Client: The site I care about has a phenylalanine sitting in a loop of CheB, a chemotaxis protein from Algiphilus.

The target sequence is: MMHPEAAARALVIVGSSGAYAALADLLPQLAAPGDVAVILLLHLPERGMPEGFSSLDRLCAIPVGEAAERAPARGGMLHVAPPGYHLLVERDGCFSYSLHDRERYVRPAADVLLDSAADCWGPHLCACILSGANDDGAQGMRAVRDRGGFSLAQTPAEAQFPRMPRAAIDAGGVQQVATMQELRRELNQWMS

My starting minibinder is: MTREELIERFAKALAEFIRENKKPVTSKQLEQLIEVLLEFVDNGEDLEAFLEMLEDYREYHLD

Here is the predicted structure of the unmutated complex.
């Protein structure tokens, strides 16, 4: 049963190397209505996001907060996955954390988030995979698509590091490949 | 294997990739690839994954 404060729909955005720069055009114009929770996983080294939430909060058009354990994925805001844990979405739309590699999941943080979000929101999920240097997210994007969600990737030709979007495309998990400018249009249209 | 030994292995692979490349790698591109190299080492990624990343990077940015 969905938590009463959890959003009916969700947008999940994942990326790593080069993704912060790719988001600079999207976040200022991100228009999430009250029934859409936006969840962001950026798997970056410390130097890639030097001010943490402060950078994102200044850049983003909607409120930004940490995806806190046991909190519902509330609509109309950006929930940022914390470092140090794998972020999951439970079937009631609340966040949970998984311990590192010993408990359940081998390193692919984006795969874990996407798979759990796909179980929670099914056809009401949109997922977008951006620049990154490894293949994390490829299986998760497949799960999103298989459960009826809408799946997009930044075009590898634009991505600073094309491996991450390319791996998702090659795994068959991506329905639409787009530049960041096109993604801004498509994501806001999907949320509207 | 120590962190330094892993860096040396990945750096050798990067150096070979650069030598085999049709176009020279710019200083900016090299800095970006070194940052990713360090990320791979620190995250425990294996060399095969790094080589796959380099091949995708070449296809889209170095050809």

How do they meet?

Consultant: That phenylalanine is the target's F161. The binder's second and third helices gather around it and the target's A133, while acidic binder residues face the target's R163 and R166. Every structure and binding effect here is a model's prediction, with nothing measured.

Client: The first round edits the binder's third helix: E to F at position 52 and E to Q at position 59. These glutamates form salt bridges with the target's R163 and R166, respectively. Should I worry about binding?

Consultant: Yes, it is predicted to worsen. The variant cannot be placed reliably. Lost charge pairing or the new ring's bulk could be responsible, so the start remains the working design.

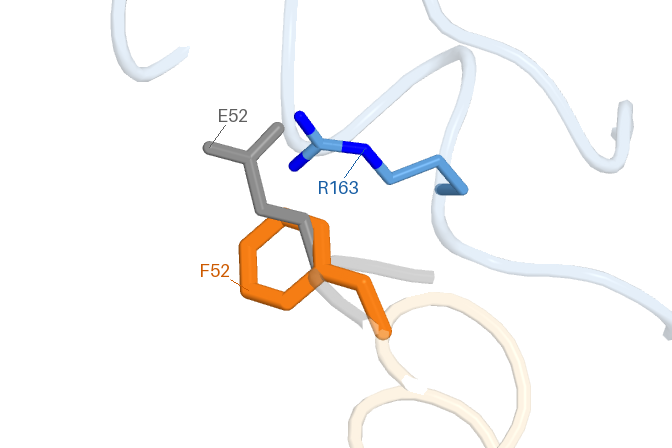
E to F at position 52 beside the target's R163, with the old side chain gray, the new one orange and target residues blue. Each close-up shows one of several predicted models, with close polar atoms joined by dashes; the description keeps to bonds found in a majority of the models.

Client: Suppose we introduce Q to Y at position 32 and M to R at position 53. Q32, in helix two, hydrogen-bonds to the target's Q160 and leans on F161; M53 rests against its A133 and F161.

Consultant: Binding would probably weaken greatly, and no dependable arrangement emerges. A long, positive arginine may suit that nonpolar patch near the target's R163 poorly, though the tyrosine could also crowd it.

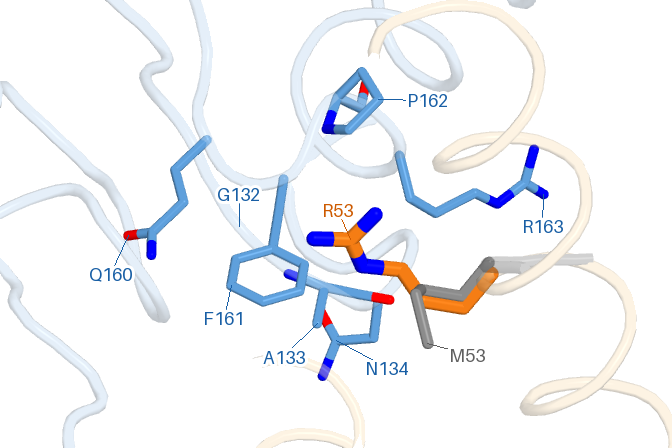
M to R at position 53, overlaid on the earlier pose, near the target's A133, F161 and R163.

Client: Tell me whether E to T at position 35 and F to Y at position 40 affect binding. In helix two, E35 grazes the target's R47, and F40 lies against its A133 and N134.

Consultant: They seem to: predicted binding weakens, and the placement is uncertain. The added hydroxyl may not fit, or the branched threonine may unsettle the helix.

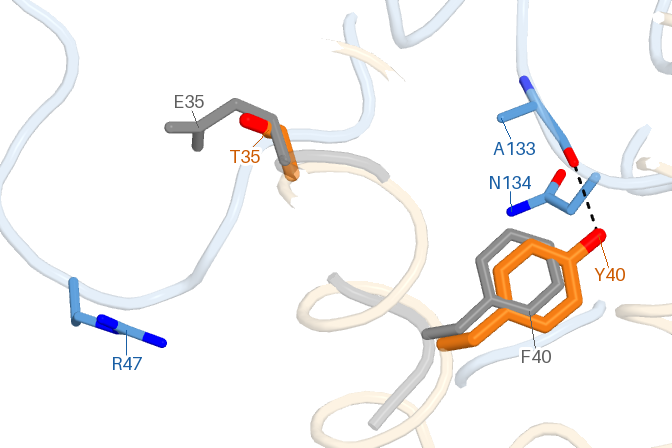
F to Y at position 40 and E to T at position 35, with the target's R47, A133 and N134.

Client: Rank L to E at position 33 plus E to Y at position 52 against the working design. L33 just brushes the target's F161, and E52 pairs with its R163.

Consultant: The working design is predicted to bind far more strongly. With no trustworthy model of the variant, I can only suspect the charge replacing a greasy leucine, or the large ring at 52.

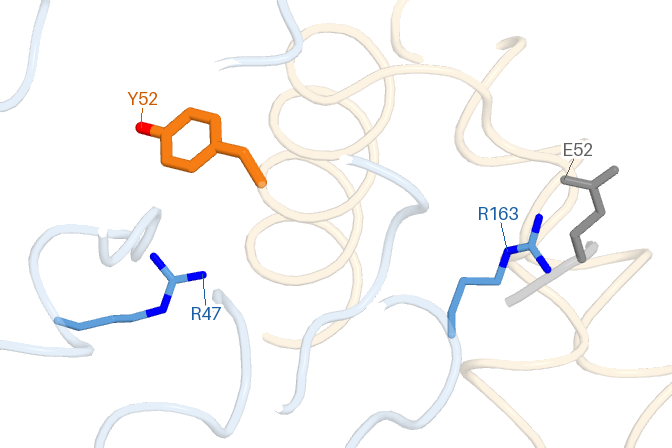
E to Y at position 52, overlaid on the earlier pose, with the target's R47 and R163.

Client: If we make D to Y at position 56 and Y to F at position 60, do we lose affinity? In helix three, D56 salt-bridges the target's R163; Y60 covers its P156, A157 and P162 and hydrogen-bonds to R166.

Consultant: Yes, predicted affinity falls sharply, leaving the geometry unresolved. Phenylalanine lacks the hydroxyl for that hydrogen bond, and tyrosine may be too big for 56.

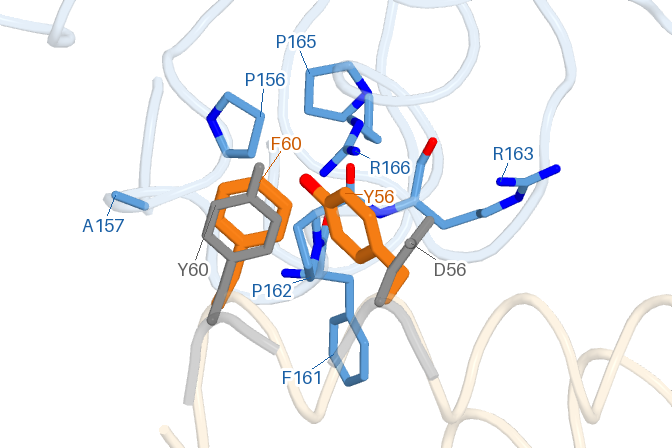
Y to F at position 60 and D to Y at position 56, overlaid on the earlier pose, near the target's P162, R163 and R166.

Client: If the binder carried R to A at position 19 and M to N at position 53, would it bind more strongly? R19, in helix one, has no lasting target contact; M53 meets the target's A133 and F161.

Consultant: No, it is expected to weaken instead, with no convincing placement. Asparagine may fit methionine's spot badly, but an effect of R19 on the fold is also possible.

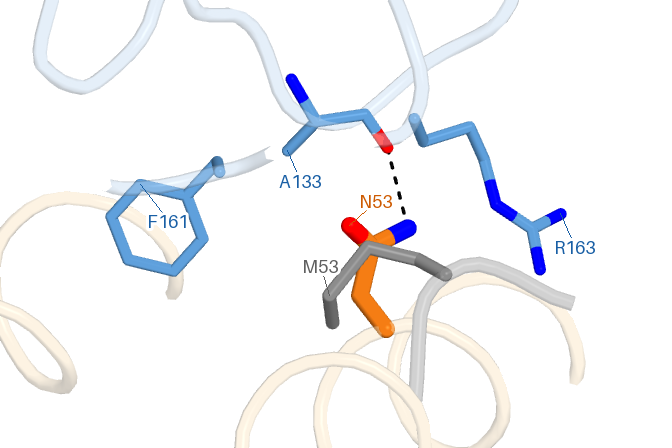
M to N at position 53 with the target's A133, F161 and R163.

Client: Next come E to R at position 45 and H to F at position 61. E45, in a binder loop, hydrogen-bonds to the target's N134, and H61 to its backbone at A159 and Q160. Any cause for worry?

Consultant: Yes, binding is predicted to be much worse, and the position of the binder is unclear. Phenylalanine cannot make histidine's hydrogen bonds, and arginine reverses the loop residue's charge; either might matter.

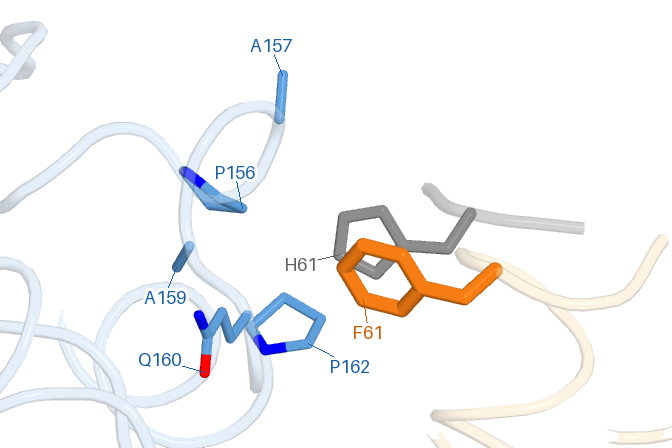
H to F at position 61 near the target's A159, Q160 and P162.

Client: Suppose Q to Y at position 32 is paired with D to W at position 56. Q32 touches the target's Q160 and F161, and D56 its R163. What happens?

Consultant: Binding would probably weaken severely, again without a credible arrangement. Both edits put large rings in place of smaller polar residues, which suggests crowding. We still hold the starting design.

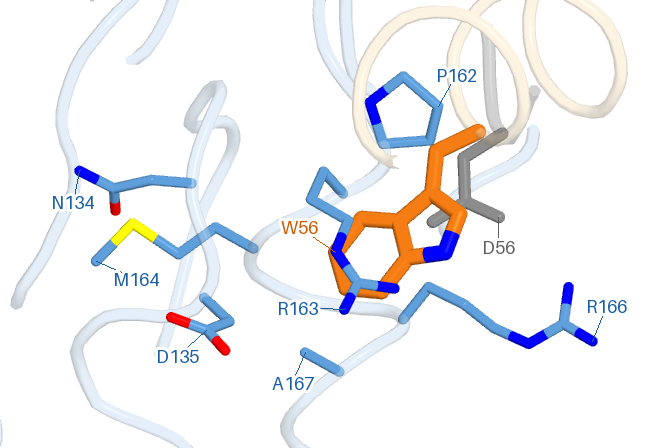
D to W at position 56, overlaid on the earlier pose, near the target's P162, R163 and R166.

Client: Do N to E at position 43, in helix two, and R to K at position 58, in helix three, affect binding? Neither original residue keeps steady contact with the target.

Consultant: They seem to: predicted binding improves, and this becomes the working design. The binder's E43 lightly touches the target's H43 and R104, while K58 stays clear. An acid may suit that basic neighborhood, though the edits are not separated.

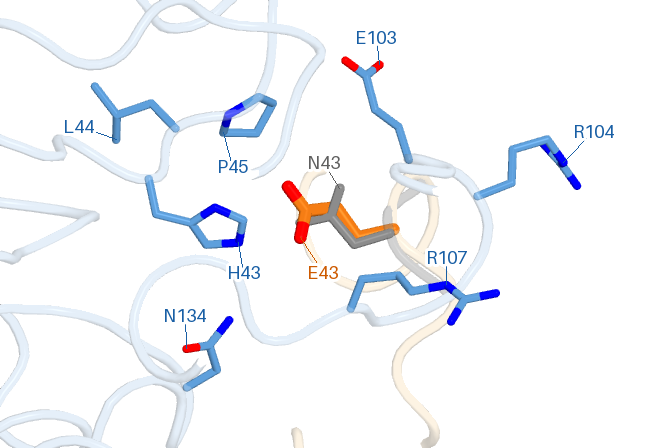
N to E at position 43 near the target's H43, R104 and R107.

Client: How do E to Q at position 39 and D to T at position 56 rank against that? E39 hydrogen-bonds to the target's S17 and leans on its P45; D56 now salt-bridges both R163 and R166.

Consultant: The variant appears stronger in the prediction, so both edits carry forward. Q39 skims the target's S17, H43 and P45, while T56 nestles against its P162, R163 and R166. Threonine's methyl group may fit the proline and the arginines' carbon stems well enough to outweigh the lost salt bridges.

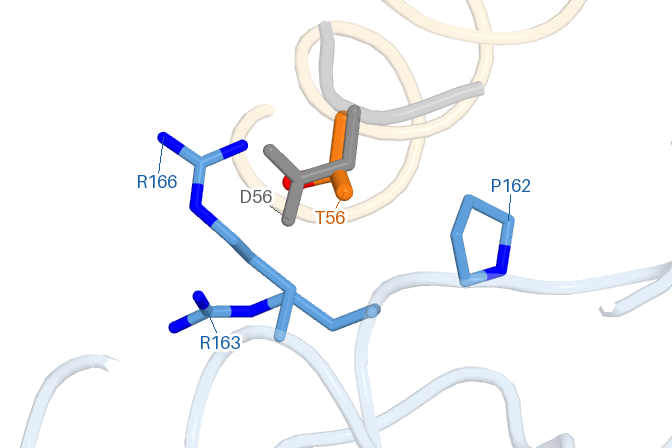
D to T at position 56 with the target's P162, R163 and R166.

Client: Would Q to A at position 32 and E to A at position 52 cost affinity? Q32 hydrogen-bonds to the target's Q160 and touches F161. E52 pairs with its R163 but also lies near its D135.

Consultant: No, we are predicted to gain affinity, and both join the working design. A32 keeps contact with the target's F161, and A52 only grazes its R163. Alanine favors helices, avoids the bulk of the earlier rings and, at 52, removes a likely repulsion from D135. Any of these could contribute.

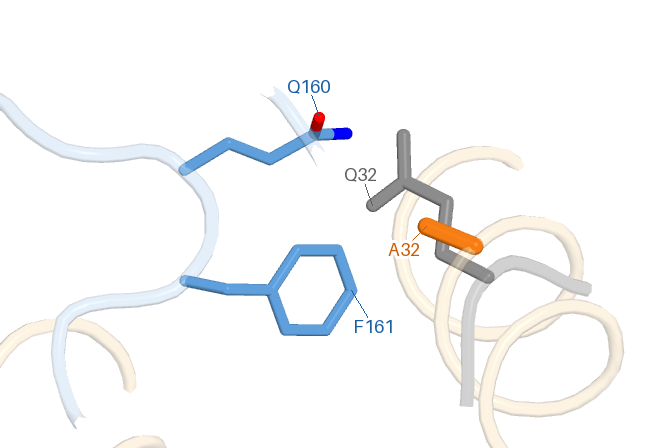
Q to A at position 32 with the target's Q160 and F161.

Client: With L to K at position 51 and T to D at position 56, would binding strengthen? L51, in helix three, has no regular target contact; T56 sits against the target's P162, R163 and R166.

Consultant: No, it is expected to weaken, so neither is kept. D56 regains its salt bridge to the target's R163 but loses P162 and R166. K51 stays away, and the binder's E43 picks up the target's V106. Losing threonine's fit is a plausible cause, though the lysine may share the blame.

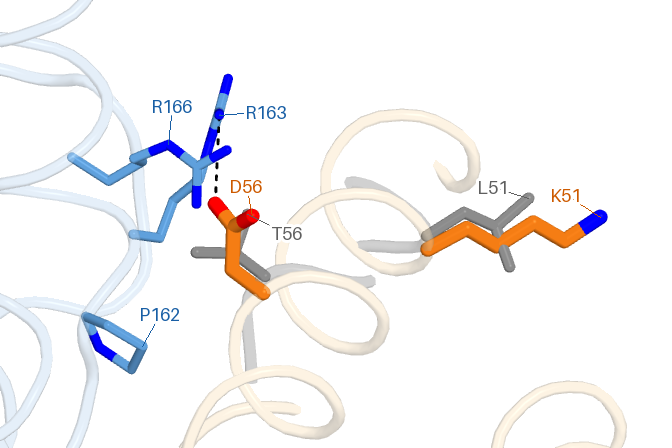
T to D at position 56 and L to K at position 51, with the target's P162, R163 and R166.

Client: Should D to A at position 46 and E to D at position 59 worry me? D46, in a loop, has no consistent target contact, while E59 salt-bridges the target's R166.

Consultant: Yes, predicted binding drops steeply, and no placement is reliable. Aspartate keeps the charge but may be too short to reach. Alternatively, D46 may help stabilize the start of helix three.

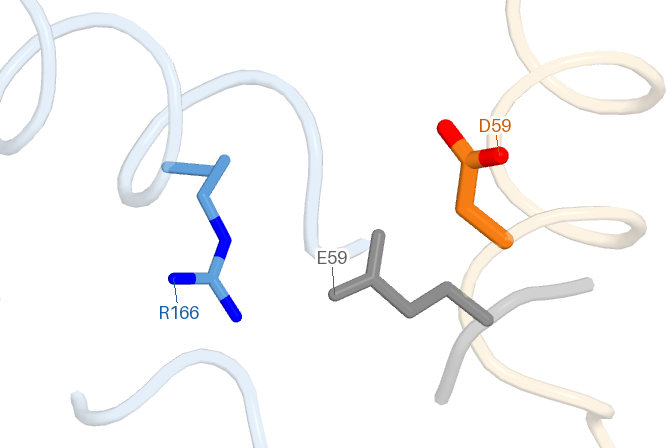
E to D at position 59 with the target's R166.

Client: Suppose we make I to V at position 18 and S to A at position 27, in helices one and two. Neither residue engages the target steadily.

Consultant: Probably little change in binding. The replacements also stay off the interface, which likely explains it, and the working design stands.

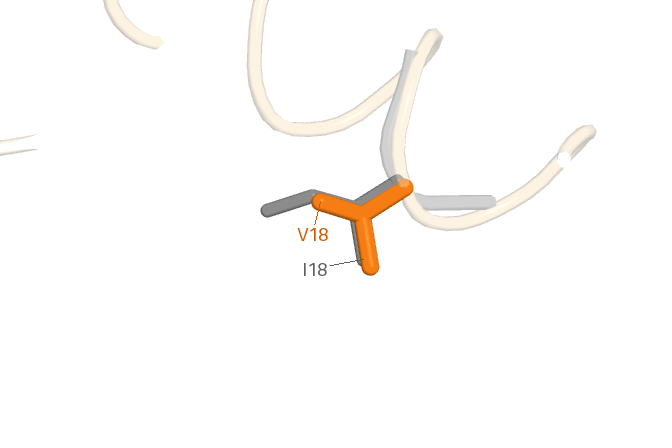
I to V at position 18, with no target residue close enough to draw.

Client: Tell me whether M to S at position 53 with T to D at position 56 matters. M53 touches the target's A133 and F161, and T56 its P162, R163 and R166.

Consultant: It seems to: modelled binding weakens, and we keep neither. S53 leaves the target's F161, hydrogen-bonds to its A133 backbone and touches R163. D56 bridges both arginines but loses P162. Aspartate here has now accompanied a decline with different partners, which casts suspicion on it.

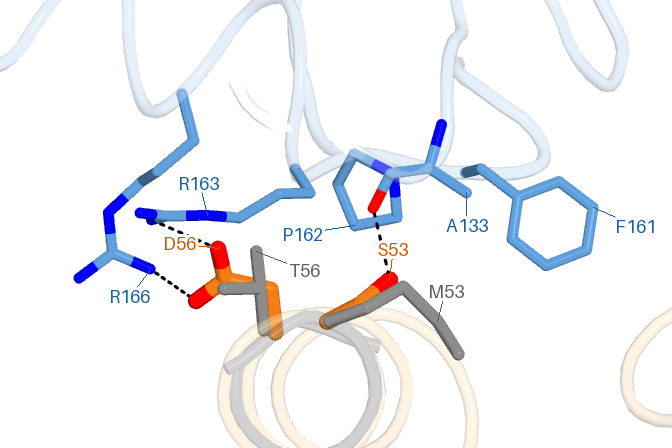
T to D at position 56 and M to S at position 53, with the target's A133, F161, P162, R163 and R166.

Client: Rank N to A at position 21 plus M to S at position 53 against the working design. N21 is a loop residue without stable target contact; M53 still meets the target's A133 and F161.

Consultant: Their predicted binding looks equivalent, so the working design stays. A21 remains off the interface, and S53 again bonds to the target's A133 backbone and touches R163, perhaps compensating for methionine's lost contact. That points to D56 as the likelier problem in the previous round.

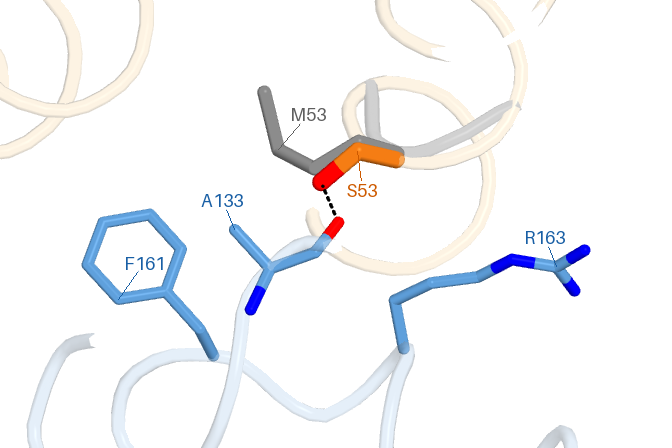
M to S at position 53 with the target's A133, F161 and R163.

Client: Which design is best overall?

Consultant: The one from the eleventh round, predicted to bind far better than the start, with a confidently modelled interface. It carries A32, Q39, E43, A52, T56 and K58. In this final model, Q39 hydrogen-bonds to the target's S17, and E43 to its H43.

Its sequence is: MTREELIERFAKALAEFIRENKKPVTSKQLEALIEVLLQFVDEGEDLEAFLAMLETYKEYHLD

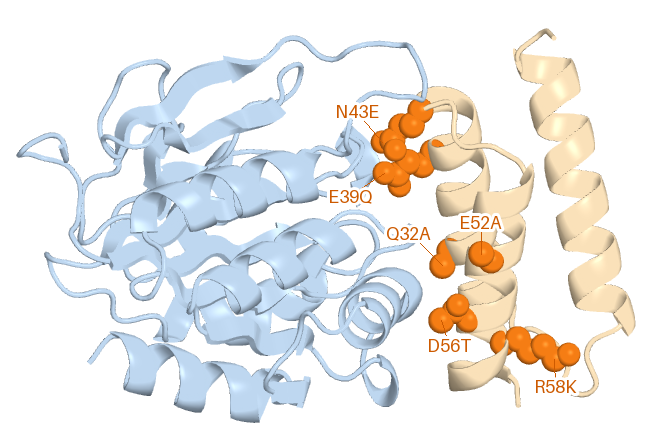
The whole final complex, with the target pale blue, the binder pale orange and side chains that differ from the start as orange spheres.

Client: So what does this target want from a binder?

Consultant: The predictions favor nonpolar cover for the target's F161, A133 and N134, supplied by the binder's A32, V36, F40, M53 and Y57, although serine appears tolerable at 53. They favor compact threonine over aspartate at 56, with Y60 against the target's prolines and a full-length glutamate at 59 reaching its R166. Around these, the favored design has hydrogen-bonding side chains at 39, 43, 45 and 61, and a small, neutral one at 52.

They discourage large rings at 32, 52 and 56, arginine or asparagine at 53, and disturbing the binder's F40, E45, E59, Y60 or H61. Since every edit came with a partner, these preferences for single positions remain inferences.